Q: What is the starting design, and how does it sit on its target?

A: It is an antibody Fv against a carboxypeptidase family protein from Alphaproteobacteria. Every structure and binding effect described here is predicted by computation, not measured.

Target: MIRPALVLLLLGLSAGITQAQSPSATISGELSYPSDHIPQDLRICAISLLTREGICTSRKTRRGRVTRYELKVPPGSYHVHATTAEWDGPPAYYSEFVTCGLDIKCPSHKPIAVTVKAGERRDGVHPGDWYAN

Starting design: VH: QVQLVQSGAEVKKPGASVKVSCKASGYTFLLAPITWVRQAPGQGLEWMGWILPLNGVTNYAQRLQGRVTMTTDTSTSTAYMELRSLRSDDTAVYYCARDNKVLFGGGYEPDAPWGQGTLVTVSS VL: DIQMTQSPSSLSASVGDRVTITCRASQSIDGYVNWYQQKPGKAPKLLISAGGYLQSGVPSRFSGSGSGTDFTLTISSLQPDDFATYYCQQTYKLPRTFGQGTKLEIK

Folding the sequences together gives this model.
């Protein structure tokens, strides 16, 4: 015989368990491109270092001349890159070249691992290294 | 000061090739794209494609695919555009230009210099 | 390819006049329009980049506006230095096509 209190506990457990285990980290940043526009098909992906799987978006928000992206991802470590069909070169990573200021004096194009925990919002992840070989 | 200086005028026969040079100075050549644009006599501007000097990535107008090659020589800060299998309707002034690029924070490079142009005449 | 249709093909105006040049795209281009000025025997000069942004050193009498398929370059008070041919260019899609041009002559 199932009690009415057990039904309430099952509803509470289902809601709590489902939401507590959902992905809740956010990665965001600004977009750039070596030409006078941001391509409409530009796709931003967070690639899991553990699973090698990507979580991607083509959704962009533009305010004035600044174009941004946002990705919701499970807690974990990621490389973040951008791609477009009009670019026949390597993906543009969030890399040491970006954090060095896109300066030819900084020789490293190594992608930067972005590690996020549940509930964390990590901004400043700019997949702007269009200059790698 | 920022400059793009192009090679001199060329006269070619149909079926030949032409290679136009564009020497850059006064800025960081490796990190700024070079765009090529042509203009037939008395006509408008036609976008041909662009190249990023640092890594050689190119993009060409589809109707020129297979006939155009864009390259750079980073040791001389020089971009090149080669057009093959020339026809009389390839007669034009060919321009190189440093592309304007989207920067973080929404800025654009303040100067978008063009070369002086190179007349290529294709006649039998 | 996206077609850019400029009008008028030519016009004459006096110093001090307000001048408008229009450009129509064959499809919506989300504001990705550049405007160029070209004087005889010279390379084109970028005046206004996508979103209506005036380039450094370009006089404030130049402005760009429009949305969807219809775009306008305005010169609020024409000066002698402004007679030239003007081109629009879409940068939304490859190839980045230009309009046919508008020749602006001083009366």
């Amino acid at each position: 015989m199932i009690r009415p209190a057990l039904v309430l506990l099952l509803l509470g457990l289902s809601a709590g368990i489902t939401q507590a285990q959902s992905p809740s980290a956010t990665i965001s940043g600004e977009l750039s491109y070596p030409s006078d526009h941001i391509p409409q098909d530009l796709r931003i992906c967070a690639i899991s270092l553990l699973t090698r799987e990507g979580i991607c978006t083509s959704r962009k928000t533009r305010r004035g001349r600044v174009t941004r992206y946002e990705l919701k991802v499970p807690p974990g470590s990621y490389h973040v890159h951008a791609t477009t069909a009009e670019w026949d070169g390597p993906p543009a990573y969030y890399s040491e070249f970006v954090t060095c200021g896109l300066d030819i004096k900084c020789p490293s194009h190594k992608p930067i691992a972005v590690t996020v925990k549940a509930g964390e919002r990590r901004d400043g992840v700019h997949p702007g290294d269009w200059y790698a070989n | 000061q920022v400059q793009l200086v192009q090679s001199g005028a060329e006269v070619k026969k149909p079926g030949a090739s032409v290679k136009v040079s564009c020497k850059a100075s006064g800025y960081t050549f490796l990190l700024a794209p070079i765009t090529w644009v042509r203009q037939a006599p008395g006509q408008g501007l036609e976008w041909m494609g662009w190249i990023l000097p640092l890594n050689g990535v190119t993009n060409y107008a589809q109707r020129l695919q297979g006939r155009v090659t864009m390259t750079t020589d980073t040791s001389t800060s020089t971009a090149y555009m080669e057009l093959r299998s020339l026809r009389s309707d390839d007669t034009a002034v060919y321009y190189c230009a440093r592309d304007n690029k989207v920067l973080f924070g929404g800025g654009y490079e303040p100067d978008a210099p063009w070369g002086q142009g190179t007349l290529v005449t294709v006649s039998s | 390819d996206i077609q850019m249709t400029q009008s008028p093909s030519s016009l004459s105006a006096s110093v001090g006049d307000r001048v408008t040049i229009t450009c129509r795209a064959s499809q919506s281009i989300d504001g990705y329009v550049n405007w160029y000025q070209q004087k005889p025997g010279k390379a084109p000069k970028l005046l206004i980049s996508a979103g209506g942004y005036l380039q450094s050193g370009v006089p404030s009498r130049f402005s760009g506006s429009g949305s969807g398929t219809d775009f306008t370059l305005t010169i609020s008070s024409l000066q002698p230095d402004d007679f030239a041919t003007y081109y629009c260019q879409q940068t939304y899609k490859l190839p980045r096509t230009f309009g046919q041009g508008t020749k602006l002559e001083i009366k």

Numbering runs sequentially along each chain. Binder residues are marked heavy or light, and all others are the target's. Heavy CDR3 lies along the target loop from Ser32 to Ile38, heavy CDR1 and CDR2 cover Trp87, Ile104 and Tyr131, and the light chain meets Asp36, His37, Arg62 and Arg65. Each trial is compared with the reference, the best design so far.

Q: Is aspartate in place of heavy Asn55 bad news for binding?

A: Yes, very bad news by prediction. This CDR2 asparagine hydrogen-bonds to the backbone of Trp130 and Ala132, and with aspartate the complex cannot be placed reliably. Backbone carbonyls probably need the amide donor that aspartate lacks.

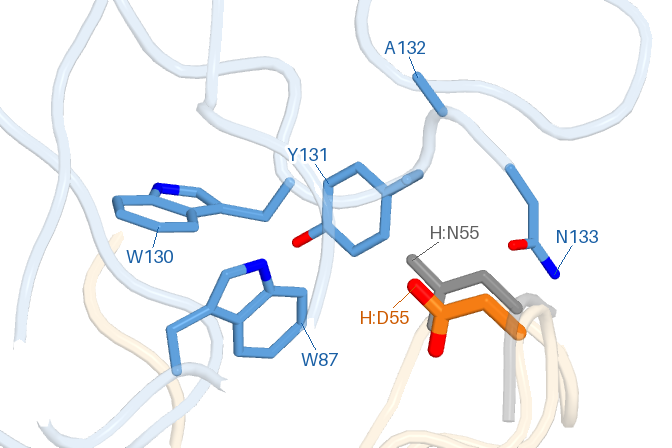
Aspartate in place of heavy Asn55 near Trp130 and Ala132, with the old side chain gray, the new orange and target residues blue. Here and below, any dashes link polar atoms that lie close in one sampled model; a bond that most other predictions lack is treated as absent in the text.

Q: Would a variant with tyrosine in place of heavy Leu31, glutamine in place of light Tyr32 and tryptophan in place of light Asn34 outcompete the reference?

A: No, it is predicted to lose. The tyrosine adds contact with Phe97, but the glutamine only grazes His37, and the tryptophan rests against Asp36 without the old hydrogen bond. Heavy Asn55 also loses its backbone bonds, which may matter, though no single mutation can be blamed.

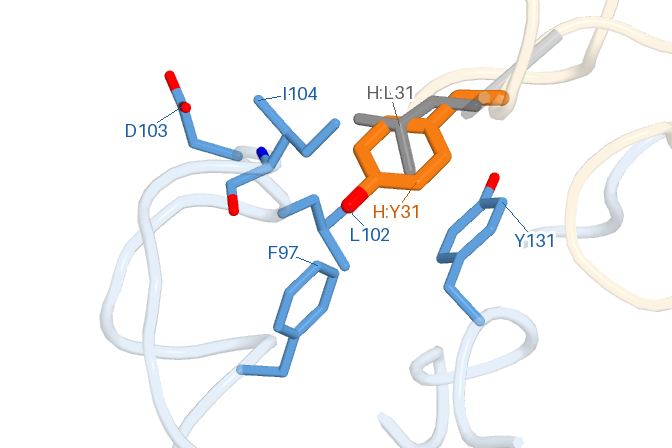
Tyrosine in place of heavy Leu31, with Phe97, Ile104 and Tyr131.

Q: How would binding shift with isoleucine in place of heavy Val102 and proline in place of heavy Phe104?

A: It is predicted to strengthen, and this becomes the reference. Isoleucine keeps valine's backbone bonds to Tyr33 and Ser35 and also reaches Ser32. Proline touches less of the target than phenylalanine but may stiffen CDR3. Either could be responsible.

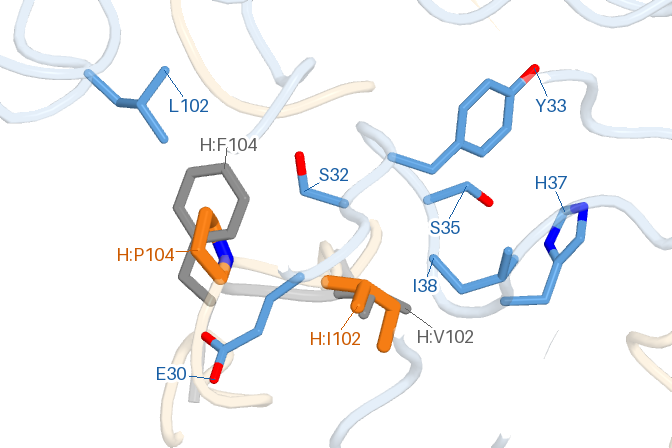
Isoleucine in place of heavy Val102 and proline in place of heavy Phe104, with Ser32, Tyr33 and Ser35.

Q: With serine in place of heavy Gly106 and tyrosine in place of light Thr91, does the variant bind less or more avidly?

A: Less avidly, the model predicts. Glycine brushes Arg65 and Val66, while serine makes no lasting contact. Tyrosine lies against Asp36 and His37 but loses threonine's backbone bond to His37, and light Asn34 releases Asp36. The cost cannot be assigned to either mutation.

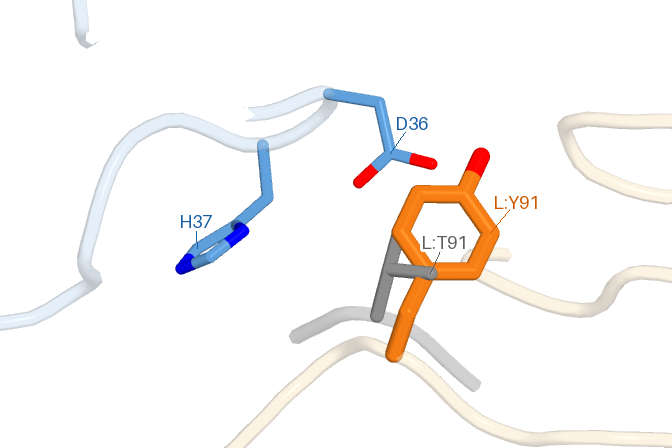
Tyrosine in place of light Thr91, with Asp36 and His37.

Q: Is valine in place of heavy Leu30 a gain-of-affinity mutation?

A: No, predicted affinity is about the same. The shorter side chain hardly reaches Ile104, suggesting that leucine's contact there contributes little.

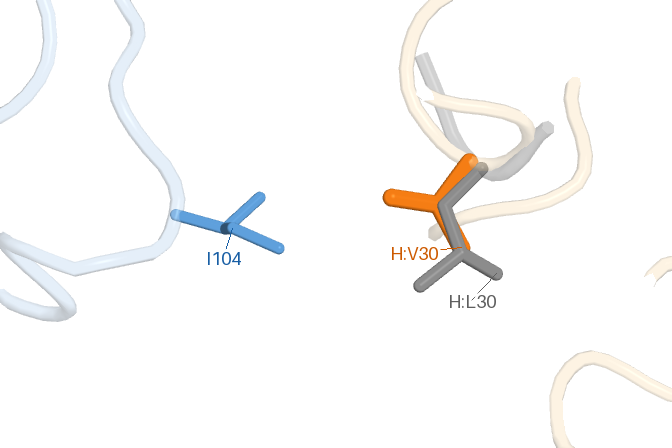
Valine in place of heavy Leu30, with Ile104.

Q: Are glutamine in place of heavy Asn100, proline in place of heavy Lys101 and lysine in place of light Arg96 bad news?

A: No, they are good news for predicted binding, and all carry forward. Glutamine loses a backbone bond to Asp36, and proline keeps the contact with Pro34. Lysine retains the Ser35 hydrogen bond and Asp36 salt bridge that arginine makes in the reference, but not its bond to His37. Heavy Asp99 no longer crowds the like-charged Asp36, which may help, as might a stiffer loop.

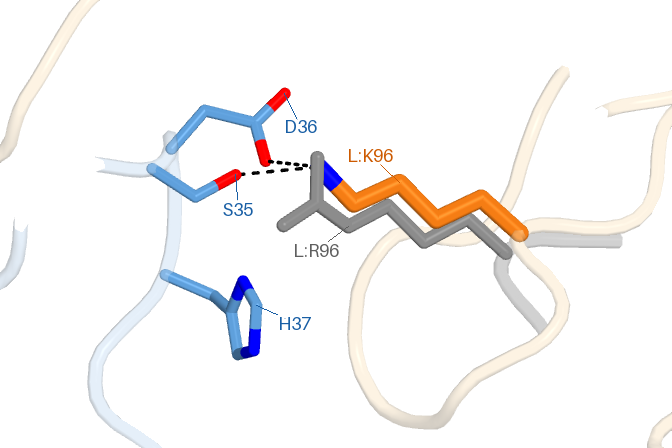
Lysine in place of light Arg96, with Ser35, Asp36 and His37.

Q: Would tryptophan in place of heavy Gly105, with serine in place of light Lys96, outcompete the reference?

A: Plausibly not; the predictions are evenly matched. Tryptophan keeps the backbone bond to Glu30 and adds contact with Val98, Leu102 and His126, while serine gives up Ser35 and Asp36. A gain may be cancelling a loss.

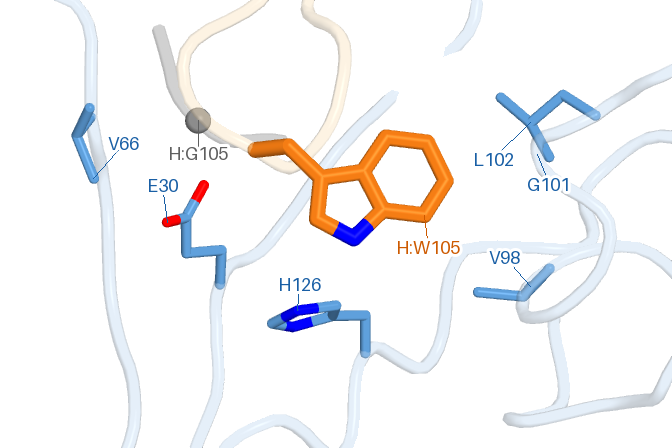
Tryptophan in place of heavy Gly105, with Glu30, Val98, Leu102 and His126.

Q: How would binding shift with tyrosine in place of heavy Leu31, phenylalanine in place of heavy Ile102 and phenylalanine in place of light Tyr53?

A: It is expected to weaken. The tyrosine adds backbone partners at Leu102 and Ile104, heavy Phe102 extends to Arg65, and light Phe53 stays against Arg65. These contacts do not explain the loss, although heavy Asp99 again approaches Asp36.

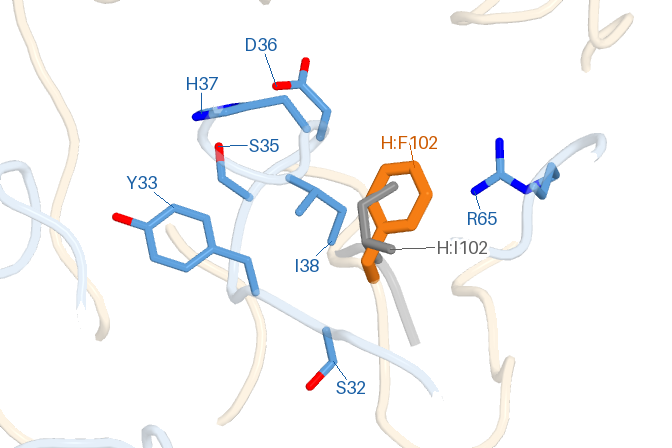
Phenylalanine in place of heavy Ile102, with Asp36, His37, Ile38 and Arg65.

Q: Does glycine in place of heavy Tyr108 make binding less or more avid?

A: Equally avid, by prediction. The ring's contact with Arg65 disappears, so it seems dispensable.

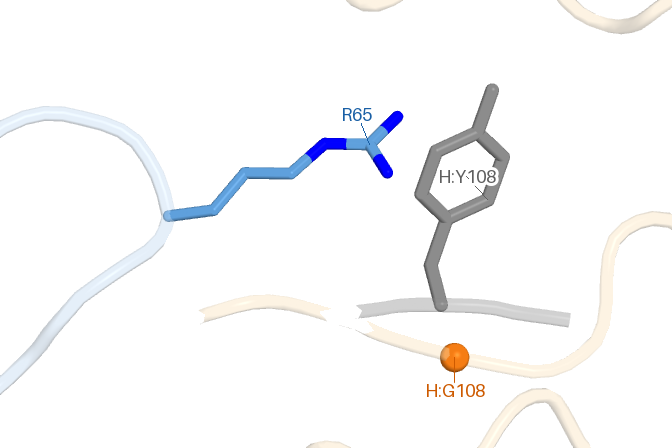
Glycine in place of heavy Tyr108, with Arg65.

Q: Does lysine in place of heavy Pro104 gain affinity?

A: No, computed affinity hardly changes. Contact moves from Ser32 to His126, and proline's rigidity is apparently not essential here.

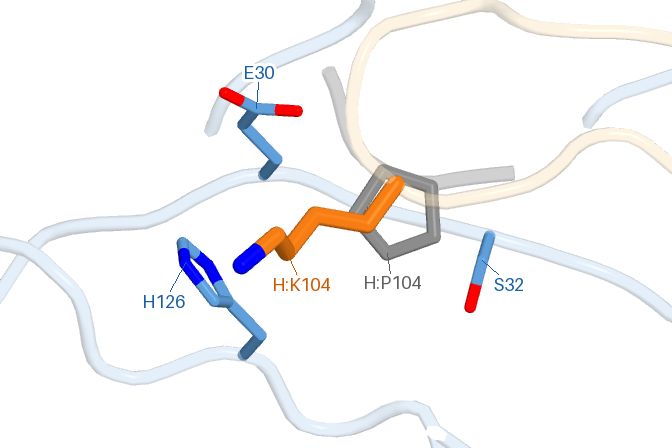
Lysine in place of heavy Pro104, with Ser32 and His126.

Q: Is aspartate in place of light Tyr32 bad news?

A: Neither good nor bad, as modelled. Tyrosine touches His37 and Arg62 and bonds to the Ile38 backbone. Aspartate instead forms a salt bridge with Arg62, perhaps an even trade.

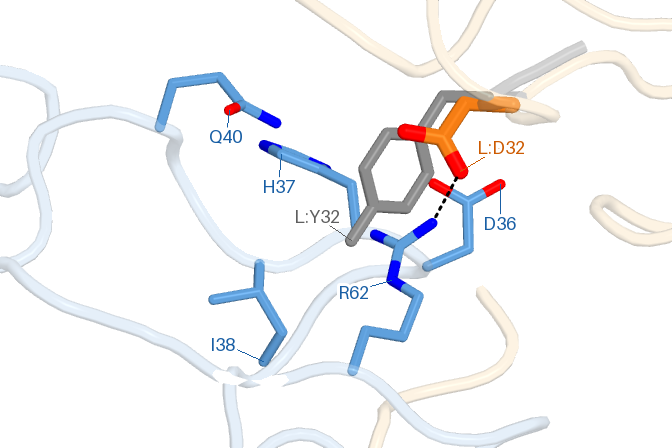
Aspartate in place of light Tyr32, with His37, Ile38 and Arg62.

Q: Would phenylalanine in place of heavy Leu30, with arginine in place of heavy Ile102, outcompete the reference?

A: Probably not; a tie is predicted. Phenylalanine still meets Ile104. Arginine keeps the backbone pairing and adds bonds to the Asp36 and Arg65 backbone, but its charge near Arg62 may offset them.

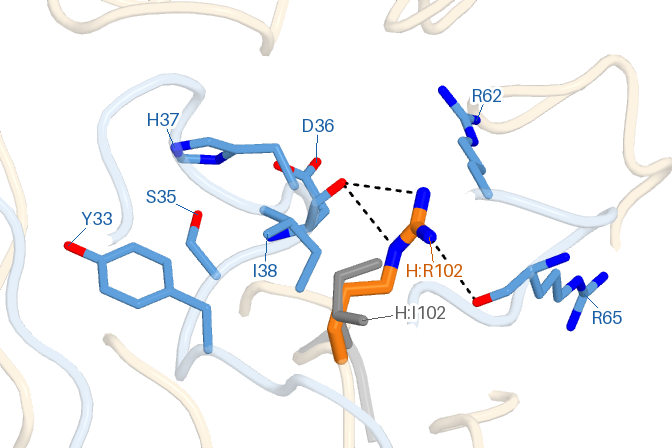
Arginine in place of heavy Ile102, with Asp36, Arg62 and Arg65.

Q: How would binding shift with histidine in place of light Tyr92?

A: No real shift is expected. Histidine still leans on Gln40, and tyrosine's hydrogen bond to it seems to matter little.

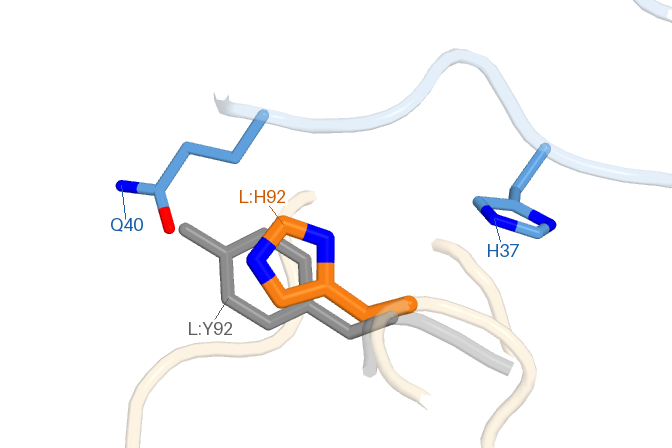
Histidine in place of light Tyr92, with His37 and Gln40.

Q: Is binding less or more avid with alanine in place of heavy Gly105 and tyrosine in place of light Asn34?

A: About equally avid in the model. Alanine loses the backbone bond to Glu30, while tyrosine preserves a hydrogen bond to Asp36. Heavy Ile102 loses its backbone pairing, but new heavy CDR1 contacts with Ile104 and Tyr131 may compensate.

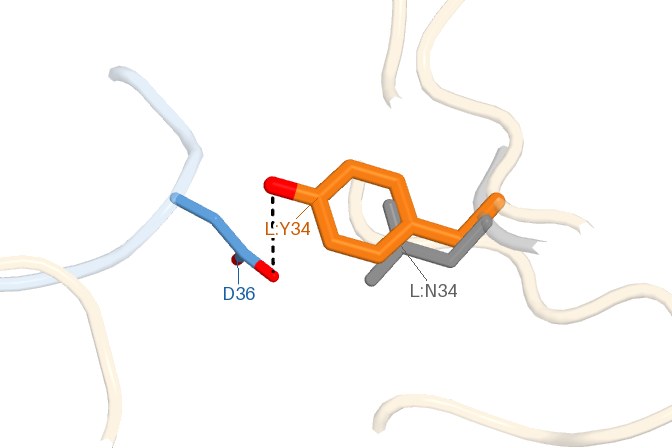
Tyrosine in place of light Asn34, with Asp36.

Q: Is leucine in place of light Thr91 a gain-of-affinity mutation?

A: No, predicted affinity holds level. Like the earlier tyrosine, leucine touches Asp36 and His37 while the bonds to His37 and from light Asn34 to Asp36 vanish. Those losses alone therefore seem not to explain that earlier setback.

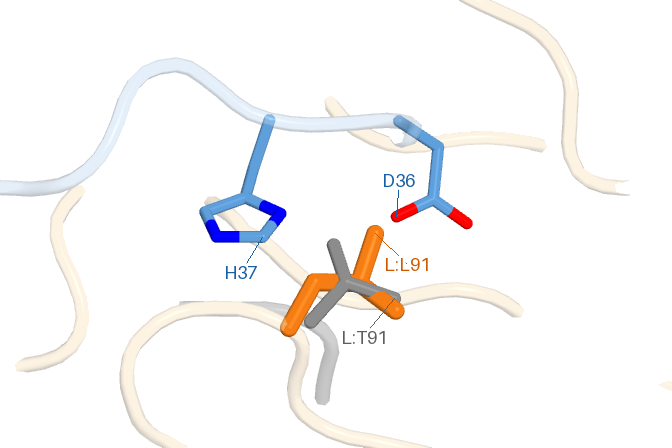
Leucine in place of light Thr91, with Asp36 and His37.

Q: Is threonine in place of heavy Pro33 bad news?

A: No, it is good news for predicted binding, and it becomes the reference. Proline in this CDR1 position only rests against Pro34. Threonine brings a backbone NH and a hydroxyl, and hydrogen-bonds to the Pro34 backbone and to Ser35. These bonds probably explain the gain, which comes even with heavy Asp99 near Asp36 again.

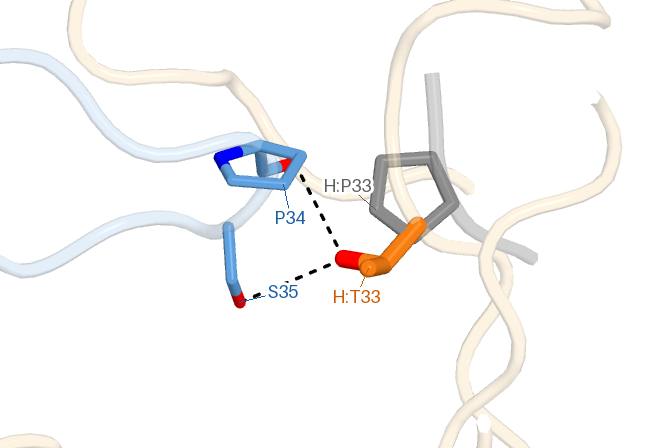
Threonine in place of heavy Pro33, with Pro34 and Ser35.

Q: Which design is best overall?

A: This last reference, predicted to bind far better than the start, with a confidently modelled interface. It carries heavy Thr33, Gln100, Pro101, Ile102 and Pro104, and light Lys96.

Final design: VH: QVQLVQSGAEVKKPGASVKVSCKASGYTFLLATITWVRQAPGQGLEWMGWILPLNGVTNYAQRLQGRVTMTTDTSTSTAYMELRSLRSDDTAVYYCARDQPILPGGGYEPDAPWGQGTLVTVSS VL: DIQMTQSPSSLSASVGDRVTITCRASQSIDGYVNWYQQKPGKAPKLLISAGGYLQSGVPSRFSGSGSGTDFTLTISSLQPDDFATYYCQQTYKLPKTFGQGTKLEIK

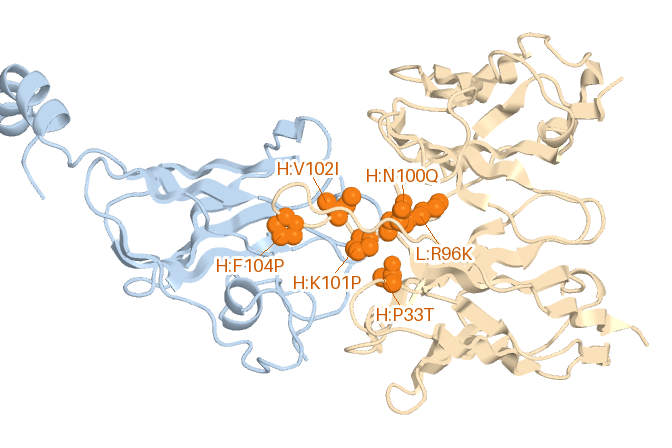
The final complex, with the target pale blue, the binder pale orange and side chains that differ from the start as orange spheres.

Q: What does this target want from a binder?

A: The predictions favor hydrogen bonds to its backbone and a close fit along Ser32 to Ile38. The clearest single-position preferences are a neutral amide at heavy 55, facing Trp130 and Ala132, and a small hydroxyl side chain at heavy 33, facing Pro34 and Ser35. The best design also has isoleucine at heavy 102 against that loop, proline at heavy 101 and lysine at light 96 paired with Asp36, though these are favored only in combinations. Heavy Trp50, Leu52 and Val57 cover Trp87 but are untested.

Heavy 30, 104 and 108 and light 32, 91 and 92 each tolerate a substitution. The predictions argue most strongly against aspartate at heavy 55. They also suggest caution with tyrosine at heavy 31, which appears only in losing combinations despite its extra contacts.